# Fitting an antibody to a charged and greasy helical surface

How do you cover exposed hydrocarbon without stranding the charges beside it? That is the problem posed by this putative glyoxalase/bleomycin resistance protein/dioxygenase superfamily protein from Pseudomonadota, whose site mixes leucine and valine with acids, arginines and histidines. The binder is an antibody Fv, numbered sequentially along each chain. Every structure and outcome here is predicted, with no binding experiment behind it.

Target: MASVRVVGTNHTSFTVRSLDRAIALFRDGLGFEMLSKGPRDPAAIQAITGVVGGDVTIAFLQGPSHRVELIEYHAPAARGSSAPRPCDSGFAHLALDVDDMDTALVVAHEHGLGLLGAVYVIDQGPNAGRRVAYFRDDNGLTLEFLEAKA

Starting antibody: VH: EVQLLESGGGVVQPGGSLRLSCAASGFTFSKYAMNWVRQAPGRGLEWVSAILPDGDSTYYADSVKGRFTISRDNSKNTLYLQMNSLRAEDTAVYYCAKVVGVTKKKGKYIFKSYWGQGTLVTVSS VL: DIVMTQSPLSLPVTPGEPASISCRSSQSYGPNGQVTLVDWYLQKPGQSPQLLIYLVSKRLSGVPDRFSGSGSGTDFTLKISRVEAEDVGVYYCMQLVQFPYTFGQGTRLEIK

Modelled complex:
């Protein structure tokens, strides 16, 4: 029995309500480097995603070990917002290691991210002693911060 | 040195309008969320509105929603509050504020908060 | 909206004695509550508010170590170990956890 060989992870993508807000979070708040920002051909978007009439602007940002793609749709007009809870099917988030949780709380708040729960100190396992917290905004992002061990 | 200087306050009749400005200097204004906070005479602090660095993500207290519009011009380092349909209960000193924020200097995180001196808005007939 | 309820609202203190101000939130900030966006401000007479404590318990640079903050769940406390004359003013707690942000009613600290 053969399986395809995955040779790497390319990026994680988020569709957001405001691209500029998400860029500010990742670039100015989290220190990611902007690689590119620009529109895409709606015909190509339809071919790839199945979305008819998709008018998008896409940005790529590079972190220390990971790349994120941020997408804002300007069309079609009928666009929804979803906020699945962590217990809902389809929920996904990106976890990032951070050097300081106090700083992460303030930075997240500066960019409109709020705590979903509380800051929790992990008490068992390989991550014992590390602080962890989930953050969500009204822009379509959910991030987890995991504080690096001192 | 960081400064936040409010202006545009004054006396106005109920139903009138005013536009407040806050000139910022001494920090990278465009990177931070900014807030308006007000204080009625002899009363406590009330948060009014916030705007995120992108200039488009705005939030309001219920008491002002639909009547006040916060905006910013990052090229001029200026925060604005357009106040329409003013009521007597809007009488207050209005403060421009960067509540708690963080910057990095020489590899260390530094937490700061800055408030202006306030501008008085009086709504009376 | 999250309501922040301070007590006492008026706090006369003899210089050199301790002071304690409570702030109770209408919404719990989790089982620990020890690290969340709850701030303490002081407004001295005739001045703009100034931040003393952020993230429940962290003193801003330049704030004397006689000020301390603590809290968990819904209950947060600002303590002054020995009150000095320069501490006179109105103290506010503030939550920045969710919009709309809200302040407590204020606690007026006076020297008697």
């Amino acid at each position: 029995m053969a399986s395809v060989r995955v040779v790497g992870t390319n990026h994680t993508s988020f569709t957001v309500r405001s691209l500029d807000r998400a860029i500010a979070l990742f670039r100015d708040g989290l220190g990611f480097e902007m690689l590119s920002k620009g529109p895409r051909d709606p015909a190509a978007i339809q071919a790839i995603t199945g979305v008819v009439g998709g008018d998008v602007t896409i940005a790529f940002l590079q972190g220390p070990s990971h790349r994120v793609e941020l997408i804002e749709y300007h069309a079609p007009a009928a666009r929804g917002s979803s906020a699945p809870r962590p217990c809902d099917s389809g929920f996904a988030h990106l976890a990032l290691d951070v050097d300081d949780m106090d700083t992460a709380l303030v930075v997240a708040h500066e960019h409109g991210l709020g705590l979903l729960g509380a800051v929790y100190v992990i008490d068992q396992g390989p991550n014992a002693g590390r602080r962890v917290a989930y953050f969500r905004d009204d822009n379509g992002l959910t991030l987890e911060f995991l504080e690096a061990k001192a | 040195e960081v400064q936040l200087l409010e202006s545009g306050g004054g006396v106005v009749q109920p139903g009138g309008s005013l536009r407040l400005s806050c000139a910022a200097s001494g920090f990278t204004f465009s990177k931070y969320a900014m807030n308006w906070v007000r204080q009625a005479p002899g009363r406590g602090l009330e948060w009014v509105s916030a705007i995120l660095p992108d200039g488009d993500s705005t939030y309001y207290a219920d008491s002002v929603k639909g009547r006040f519009t916060i905006s910013r011009d990052n090229s001029k380092n200026t925060l604005y509050l357009q106040m329409n349909s003013l009521r007597a209960e809007d009488t207050a000193v209005y403060y421009c504020a960067k509540v708690v924020g963080v910057t990095k200097k020489k590899g260390k995180y530094i937490f700061k908060s800055y408030w202006g001196q306030g501008t008085l808005v009086t709504v009376s007939s | 909206d999250i309501v922040m309820t301070q007590s006492p609202l008026s706090l006369p203190v003899t210089p050199g004695e301790p002071a304690s101000i409570s702030c109770r939130s209408s919404q719990s900030y989790g089982p620990n509550g020890q690290v969340t966006l709850v701030d303490w401000y002081l407004q001295k007479p005739g001045q703009s508010p100034q931040l003393l404590i952020y993230l429940v318990s962290k003193r801003l640079s330049g704030v004397p170590d006689r000020f301390s903050g603590s809290g968990s769940g819904t209950d947060f406390t600002l303590k002054i170990s020995r009150v000095e004359a320069e501490d006179v003013g109105v103290y506010y707690c503030m939550q920045l956890v969710q919009f709309p942000y809200t302040f407590g009613q204020g606690t007026r600290l006076e020297i008697k």

Each step is compared with the parent sequence, the best design up to that point.

## The helical face and the Arg21 flank

Problem: Light-chain Lys58 forms a salt bridge with target Asp102, and Leu96 packs against target His109 and makes a backbone hydrogen bond to it. What does K58L + L96Y do?

Solution: The calculation disfavors it, so the parent stays. Both replacements still touch their partners, but the salt bridge and hydrogen bond are gone, and packing alone apparently cannot compensate.

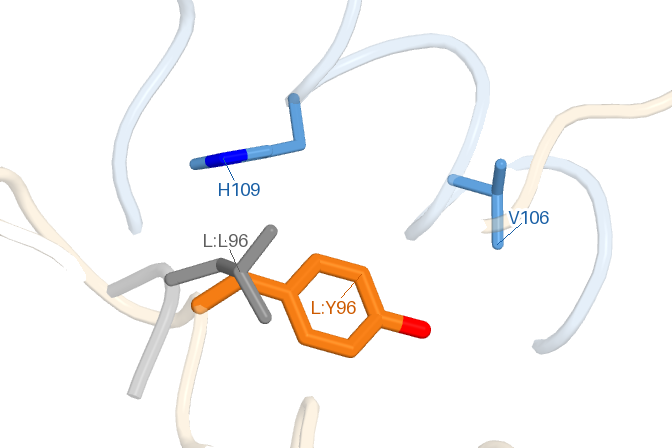
Light-chain L96Y near target Val106 and His109, with the old side chain gray, the new one orange and the target blue. Each close-up shows one of several predicted models, with close polar atoms joined by dashes; some don't hold up in repeat predictions, and the text doesn't count them.

Problem: Heavy-chain Leu52 rests on target Arg21, and Phe111 on target Asp102, Thr103 and Val106. How does L52F + F111Y fare?

Solution: The calculation is indifferent, and the parent stays. Phe52 shifts to target His111 and Gly112, while Tyr111 hydrogen-bonds to Thr103 but leaves Asp102. Gains and losses may cancel.

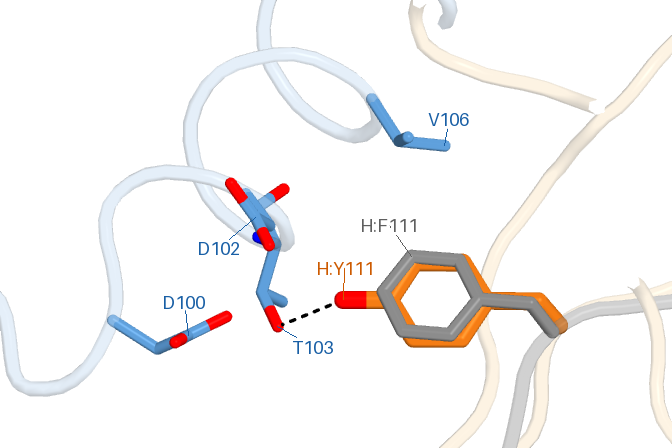
Heavy-chain F111Y with target Asp100, Asp102, Thr103 and Val106.

Problem: Heavy-chain Asp54 lies against target Arg21, and light-chain Tyr29 grazes target Ala118. What follows from heavy-chain D54E + light-chain Y29R?

Solution: The pair is favored and becomes the parent. Glu54 spans target Asp20 and Arg21, and Arg29 hydrogen-bonds to the backbone of target Leu116. Extra reach may help at either position, although heavy-chain Asp56 now sits near the like-charged Asp20.

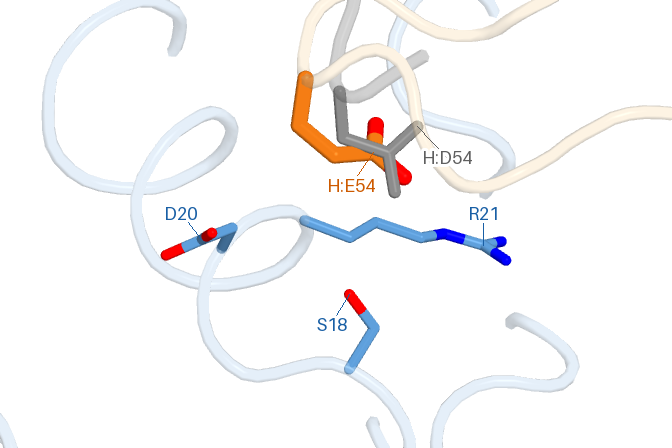
Heavy-chain D54E with target Ser18, Asp20 and Arg21.

Problem: Heavy-chain Val102 covers target Thr103 and Val106, and light-chain framework residue Tyr54 also touches Val106. Does heavy-chain V102D + light-chain Y54R suit this spot?

Solution: It is strongly disfavored and dropped. The new aspartate finds no stable partner, and the arginine only brushes target His109 and Glu110. Charges are probably poor covers for a valine.

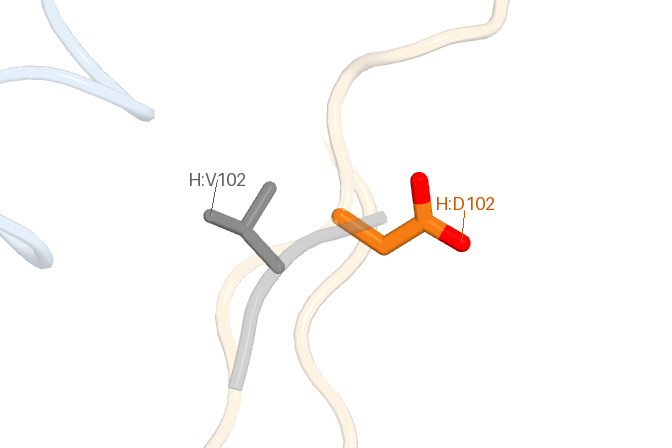
Heavy-chain V102D, with the old binder overlaid on the new pose and no target residue near enough to draw.

## The acidic rim and the Leu105–Val106 patch

Problem: Heavy-chain Tyr32 packs against target Glu110. Heavy-chain Tyr109 hydrogen-bonds to target Asp99 and also touches Asp100 and Thr103. What about Y32S + Y109R?

Solution: The calculation strongly favors this new parent. Arg109 forms a salt bridge with Asp99 and a hydrogen bond with Thr103. Ser32 scarcely reaches Glu110, but heavy-chain Ala33 now does, and heavy-chain Lys31 pairs with target Asp28. Charge matching is a plausible cause, though either substitution could be responsible.

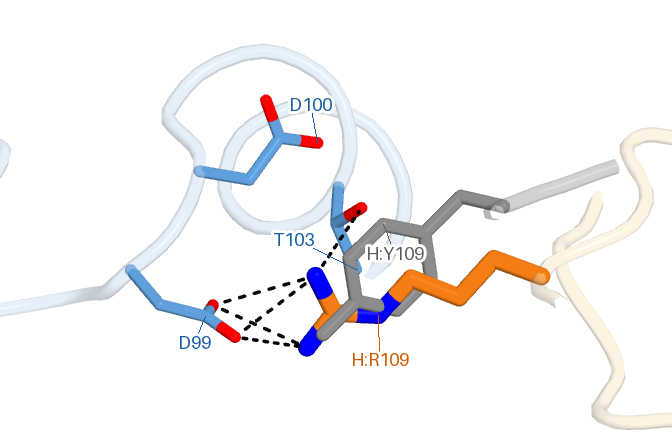
Heavy-chain Y109R with target Asp99, Asp100 and Thr103.

Problem: Heavy-chain Phe111 sits on target Thr103 and Val106, and light-chain Leu55 on target Asp102, Leu105 and Val106. How does heavy-chain F111H + light-chain L55R compare?

Solution: Strongly disfavored, it is discarded. The complex cannot be placed reliably, so its contacts explain nothing. Losing two nonpolar neighbors of Val106 is a reasonable suspect.

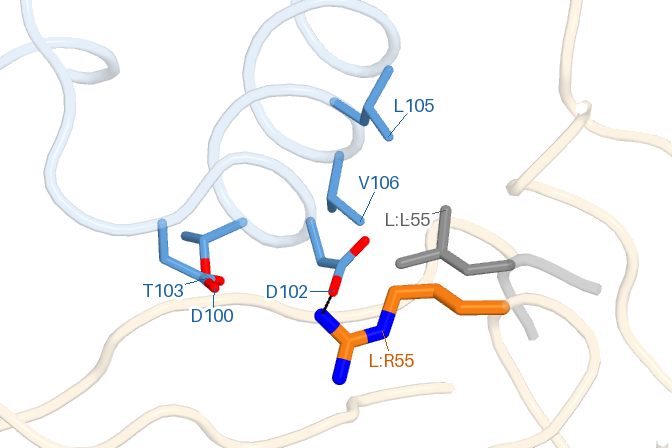
Light-chain L55R with target Asp100, Asp102, Thr103, Leu105 and Val106.

Problem: Light-chain Thr36 skims target Leu115, while Leu55 covers target Asp102, Leu105 and Val106. What happens with T36R + L55H?

Solution: The calculation disfavors the pair, leaving the parent in place. Arg36 reaches target Leu105 and Val119 but approaches the positive Arg131. His55 hydrogen-bonds to Asp102 yet releases Val106. Repulsion, lost packing or both may be the cost.

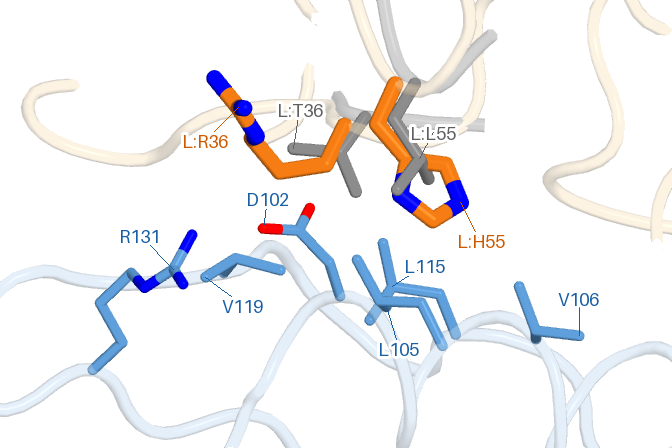
Light-chain L55H and T36R with target Asp102, Leu105, Val106, Leu115, Val119 and Arg131.

## Around Arg21, Asp28 and Glu110

Problem: Heavy-chain Leu52 now touches target Arg21, His111 and Gly112, and heavy-chain Val102 still covers target Thr103 and Val106. Is L52H + V102H an improvement?

Solution: No, it is heavily disfavored and set aside. His52 loses Gly112, and His102 moves to target Val107 and Glu110, hydrogen-bonding to the latter. Heavy-chain Lys98 loses its salt bridge to Glu110, so the new bonds seem a poor trade.

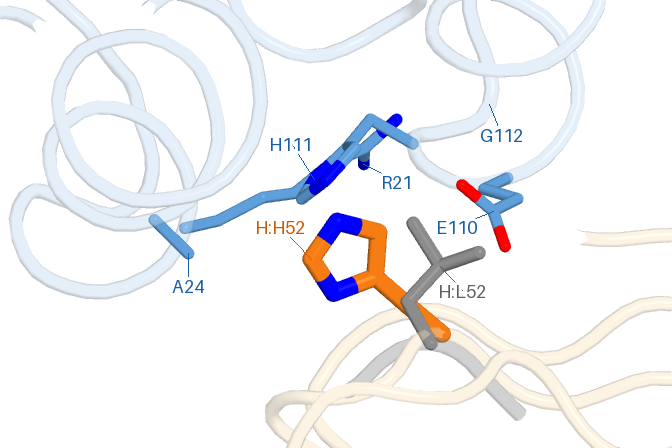
Heavy-chain L52H with target Arg21, Ala24, Glu110, His111 and Gly112.

Problem: Heavy-chain Lys31 pairs with target Asp28, and Leu52 spans target Arg21, His111 and Gly112. Where does K31L + L52V lead?

Solution: The calculation strongly disfavors it, and the parent stands. Leu31 touches Asp28 without offering a countercharge, and the shorter Val52 reaches only Arg21. Either loss could matter.

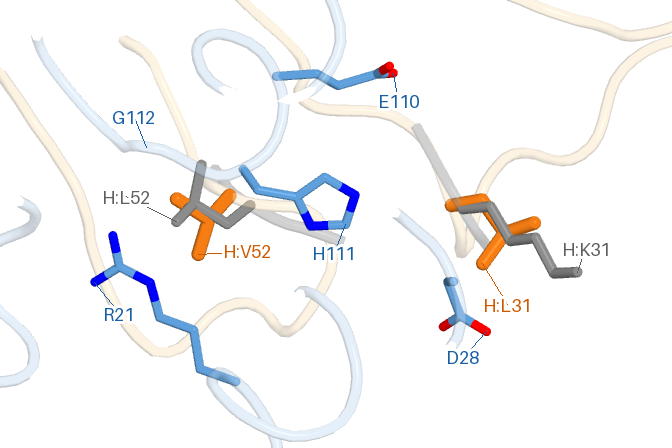
Heavy-chain L52V and K31L with target Arg21, Asp28, Glu110, His111 and Gly112.

Problem: Heavy-chain Ser32 grazes target Glu110, and light-chain Arg29 now only brushes target Leu115, Gly117 and Ala118. What comes of heavy-chain S32E + light-chain R29W?

Solution: This step is disfavored and not kept. Glu32 puts a negative charge beside Glu110, probably repelling it, while Trp29 merely skims Ala118.

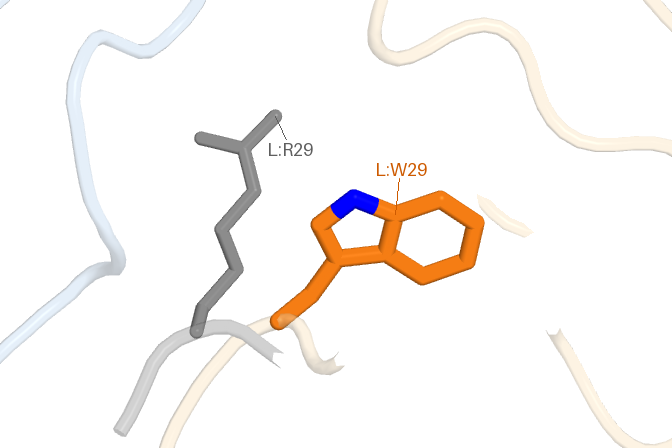
Light-chain R29W, with the old binder overlaid on the new pose and no target residue within drawing range.

## Across the site, from Arg21 to Tyr120

Problem: Heavy-chain Val100 lightly touches target Val106, His109 and Glu110, and light-chain Asn32 packs against target Tyr120. What is the effect of heavy-chain V100P + light-chain N32Q?

Solution: It is strongly disfavored, so neither substitution stays. Pro100 only grazes Val106, and Gln32 leaves Tyr120 for a faint contact with target Ala118. These modest changes hardly explain the drop, though proline may distort its loop.

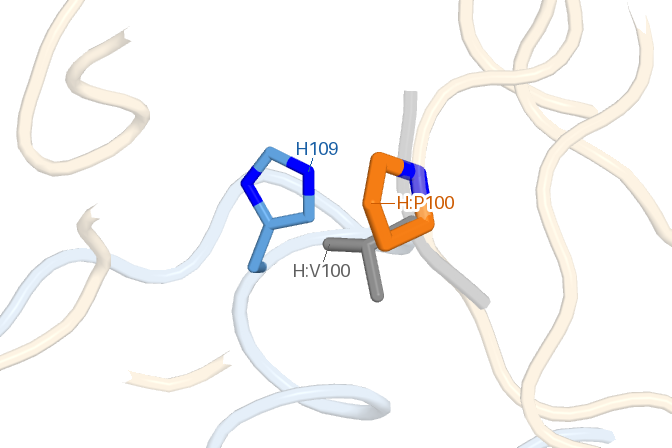
Heavy-chain V100P with target His109.

Problem: Heavy-chain Tyr59 hydrogen-bonds to target Arg21 and Asp138, and light-chain Leu37 brushes target Leu105. How is heavy-chain Y59F + light-chain L37D judged?

Solution: The calculation disfavors it, and the parent remains. The antibody shifts, Phe59 loses both hydrogen bonds, and Asp37 barely reaches target His109. The missing hydroxyl may matter, as may the new charge near a greasy patch.

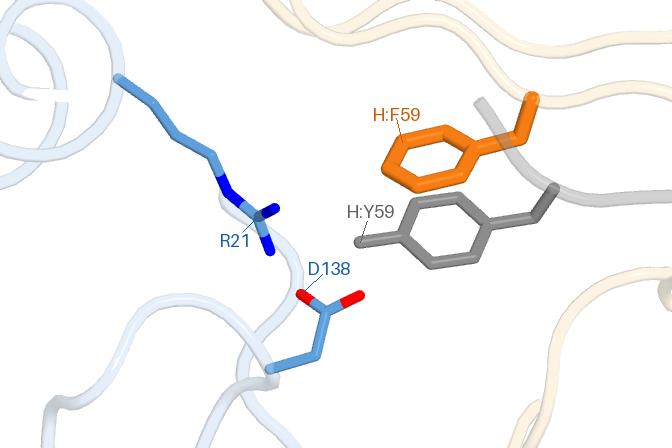
Heavy-chain Y59F with target Arg21 and Asp138.

Problem: Heavy-chain Glu54 touches target Asp20 and Arg21, and light-chain Leu55 touches target Asp102, Leu105 and Val106. What does heavy-chain E54N + light-chain L55N bring?

Solution: Sharply disfavored, the pair is dropped. Asn54 keeps only Arg21 and lacks a complementary charge. Asn55 hydrogen-bonds to the Asp102 backbone but gives up Val106. Every polar replacement of Leu55 has come in a disfavored pair, suggesting that the position needs hydrocarbon.

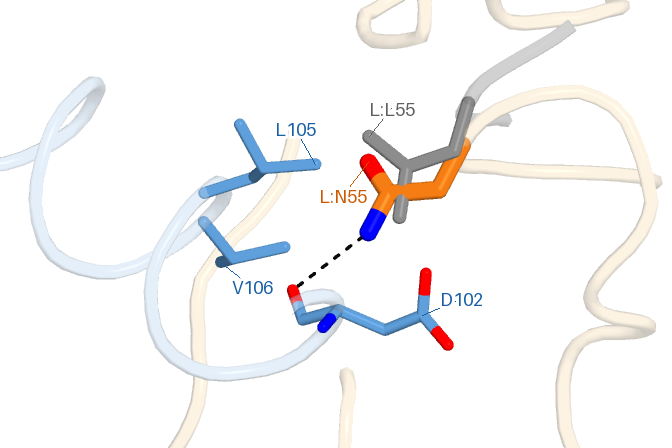
Light-chain L55N with target Asp102, Leu105 and Val106.

## The Val119–Arg131 edge

Problem: Light-chain Asn32 rests on target Tyr120, and Thr36 skims target Leu115. What does N32G + T36Y change?

Solution: The calculation favors it, making it the parent. Gly32 only brushes the target, but Tyr36 packs against target Leu105 and Val119 and hydrogen-bonds to Arg131. Tyrosine plausibly supplies the reach that arginine had here without the repulsion, though glycine may also help the loop settle.

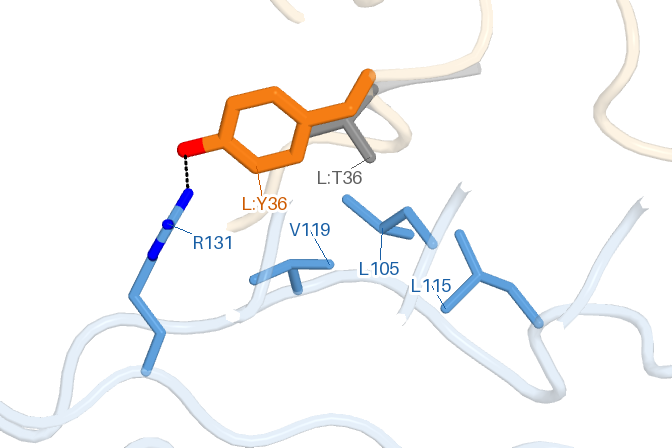
Light-chain T36Y with target Leu105, Leu115, Val119 and Arg131.

Problem: Light-chain Val35 packs against target Leu115, and Tyr36 engages target Leu105, Val119 and Arg131. How does V35R + Y36S turn out?

Solution: It is disfavored, and the parent is retained. Arg35 has no lasting contact, and Ser36 only grazes Leu115 and Val119. The loop probably leaves too much nonpolar surface uncovered.

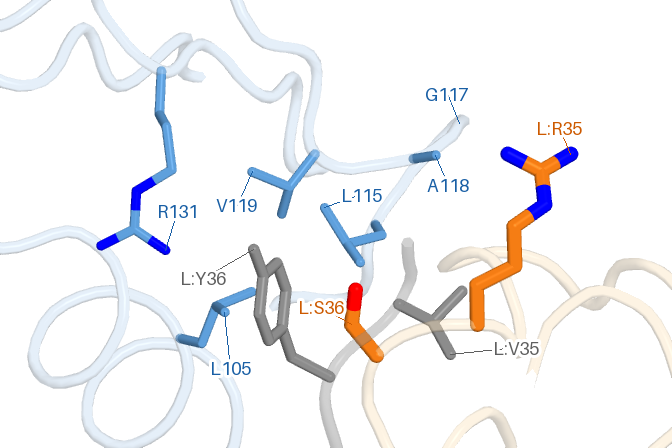
Light-chain Y36S and V35R with target Leu105, Leu115, Gly117, Ala118, Val119 and Arg131.

## What the target wants

The best design carries heavy-chain Y32S + D54E + Y109R and light-chain Y29R + N32G + T36Y. The calculation strongly favors it over the start and models its interface confidently.

Final antibody: VH: EVQLLESGGGVVQPGGSLRLSCAASGFTFSKSAMNWVRQAPGRGLEWVSAILPEGDSTYYADSVKGRFTISRDNSKNTLYLQMNSLRAEDTAVYYCAKVVGVTKKKGKRIFKSYWGQGTLVTVSS VL: DIVMTQSPLSLPVTPGEPASISCRSSQSRGPGGQVYLVDWYLQKPGQSPQLLIYLVSKRLSGVPDRFSGSGSGTDFTLKISRVEAEDVGVYYCMQLVQFPYTFGQGTRLEIK

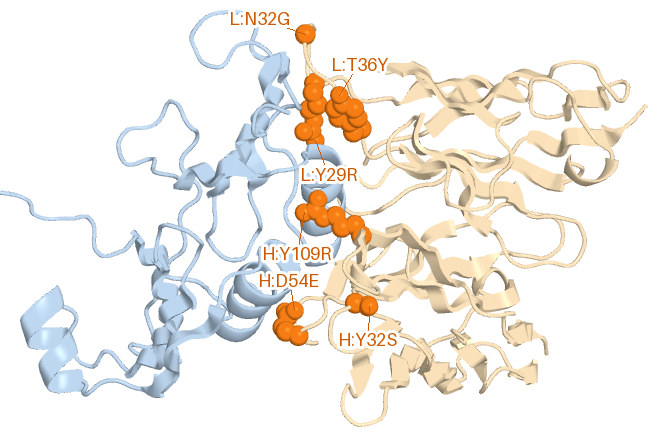
The final complex, with the target pale blue, the antibody pale orange and side chains that differ from the start as orange spheres.

Substitutions came in pairs, so preferences at single positions are inferences. The predictions favor nonpolar cover for target Thr103, Leu105 and Val106, supplied by heavy-chain Val102 and Phe111 and light-chain Leu55. Heavy-chain position 52 seems to need a sizable hydrophobe such as leucine.

Around that core, they favor positive side chains facing acids: heavy-chain Lys31, Lys98 and Arg109 meet target Asp28, Glu110 and Asp99, and light-chain Lys58 meets target Asp102. Heavy-chain Glu54 suits target Arg21, and light-chain Arg29 bonds to the target backbone at Leu115 and Gly117. Tyrosine fits where a ring can pack and its hydroxyl can bond, as with heavy-chain Tyr59 at target Arg21 and Asp138, and light-chain Tyr36 at target Leu105, Val119 and Arg131.

The predictions argue against an acid beside target Glu110, a positive charge beside target Arg131, and trading away salt bridges or the packing on target Val106, even for a new hydrogen bond.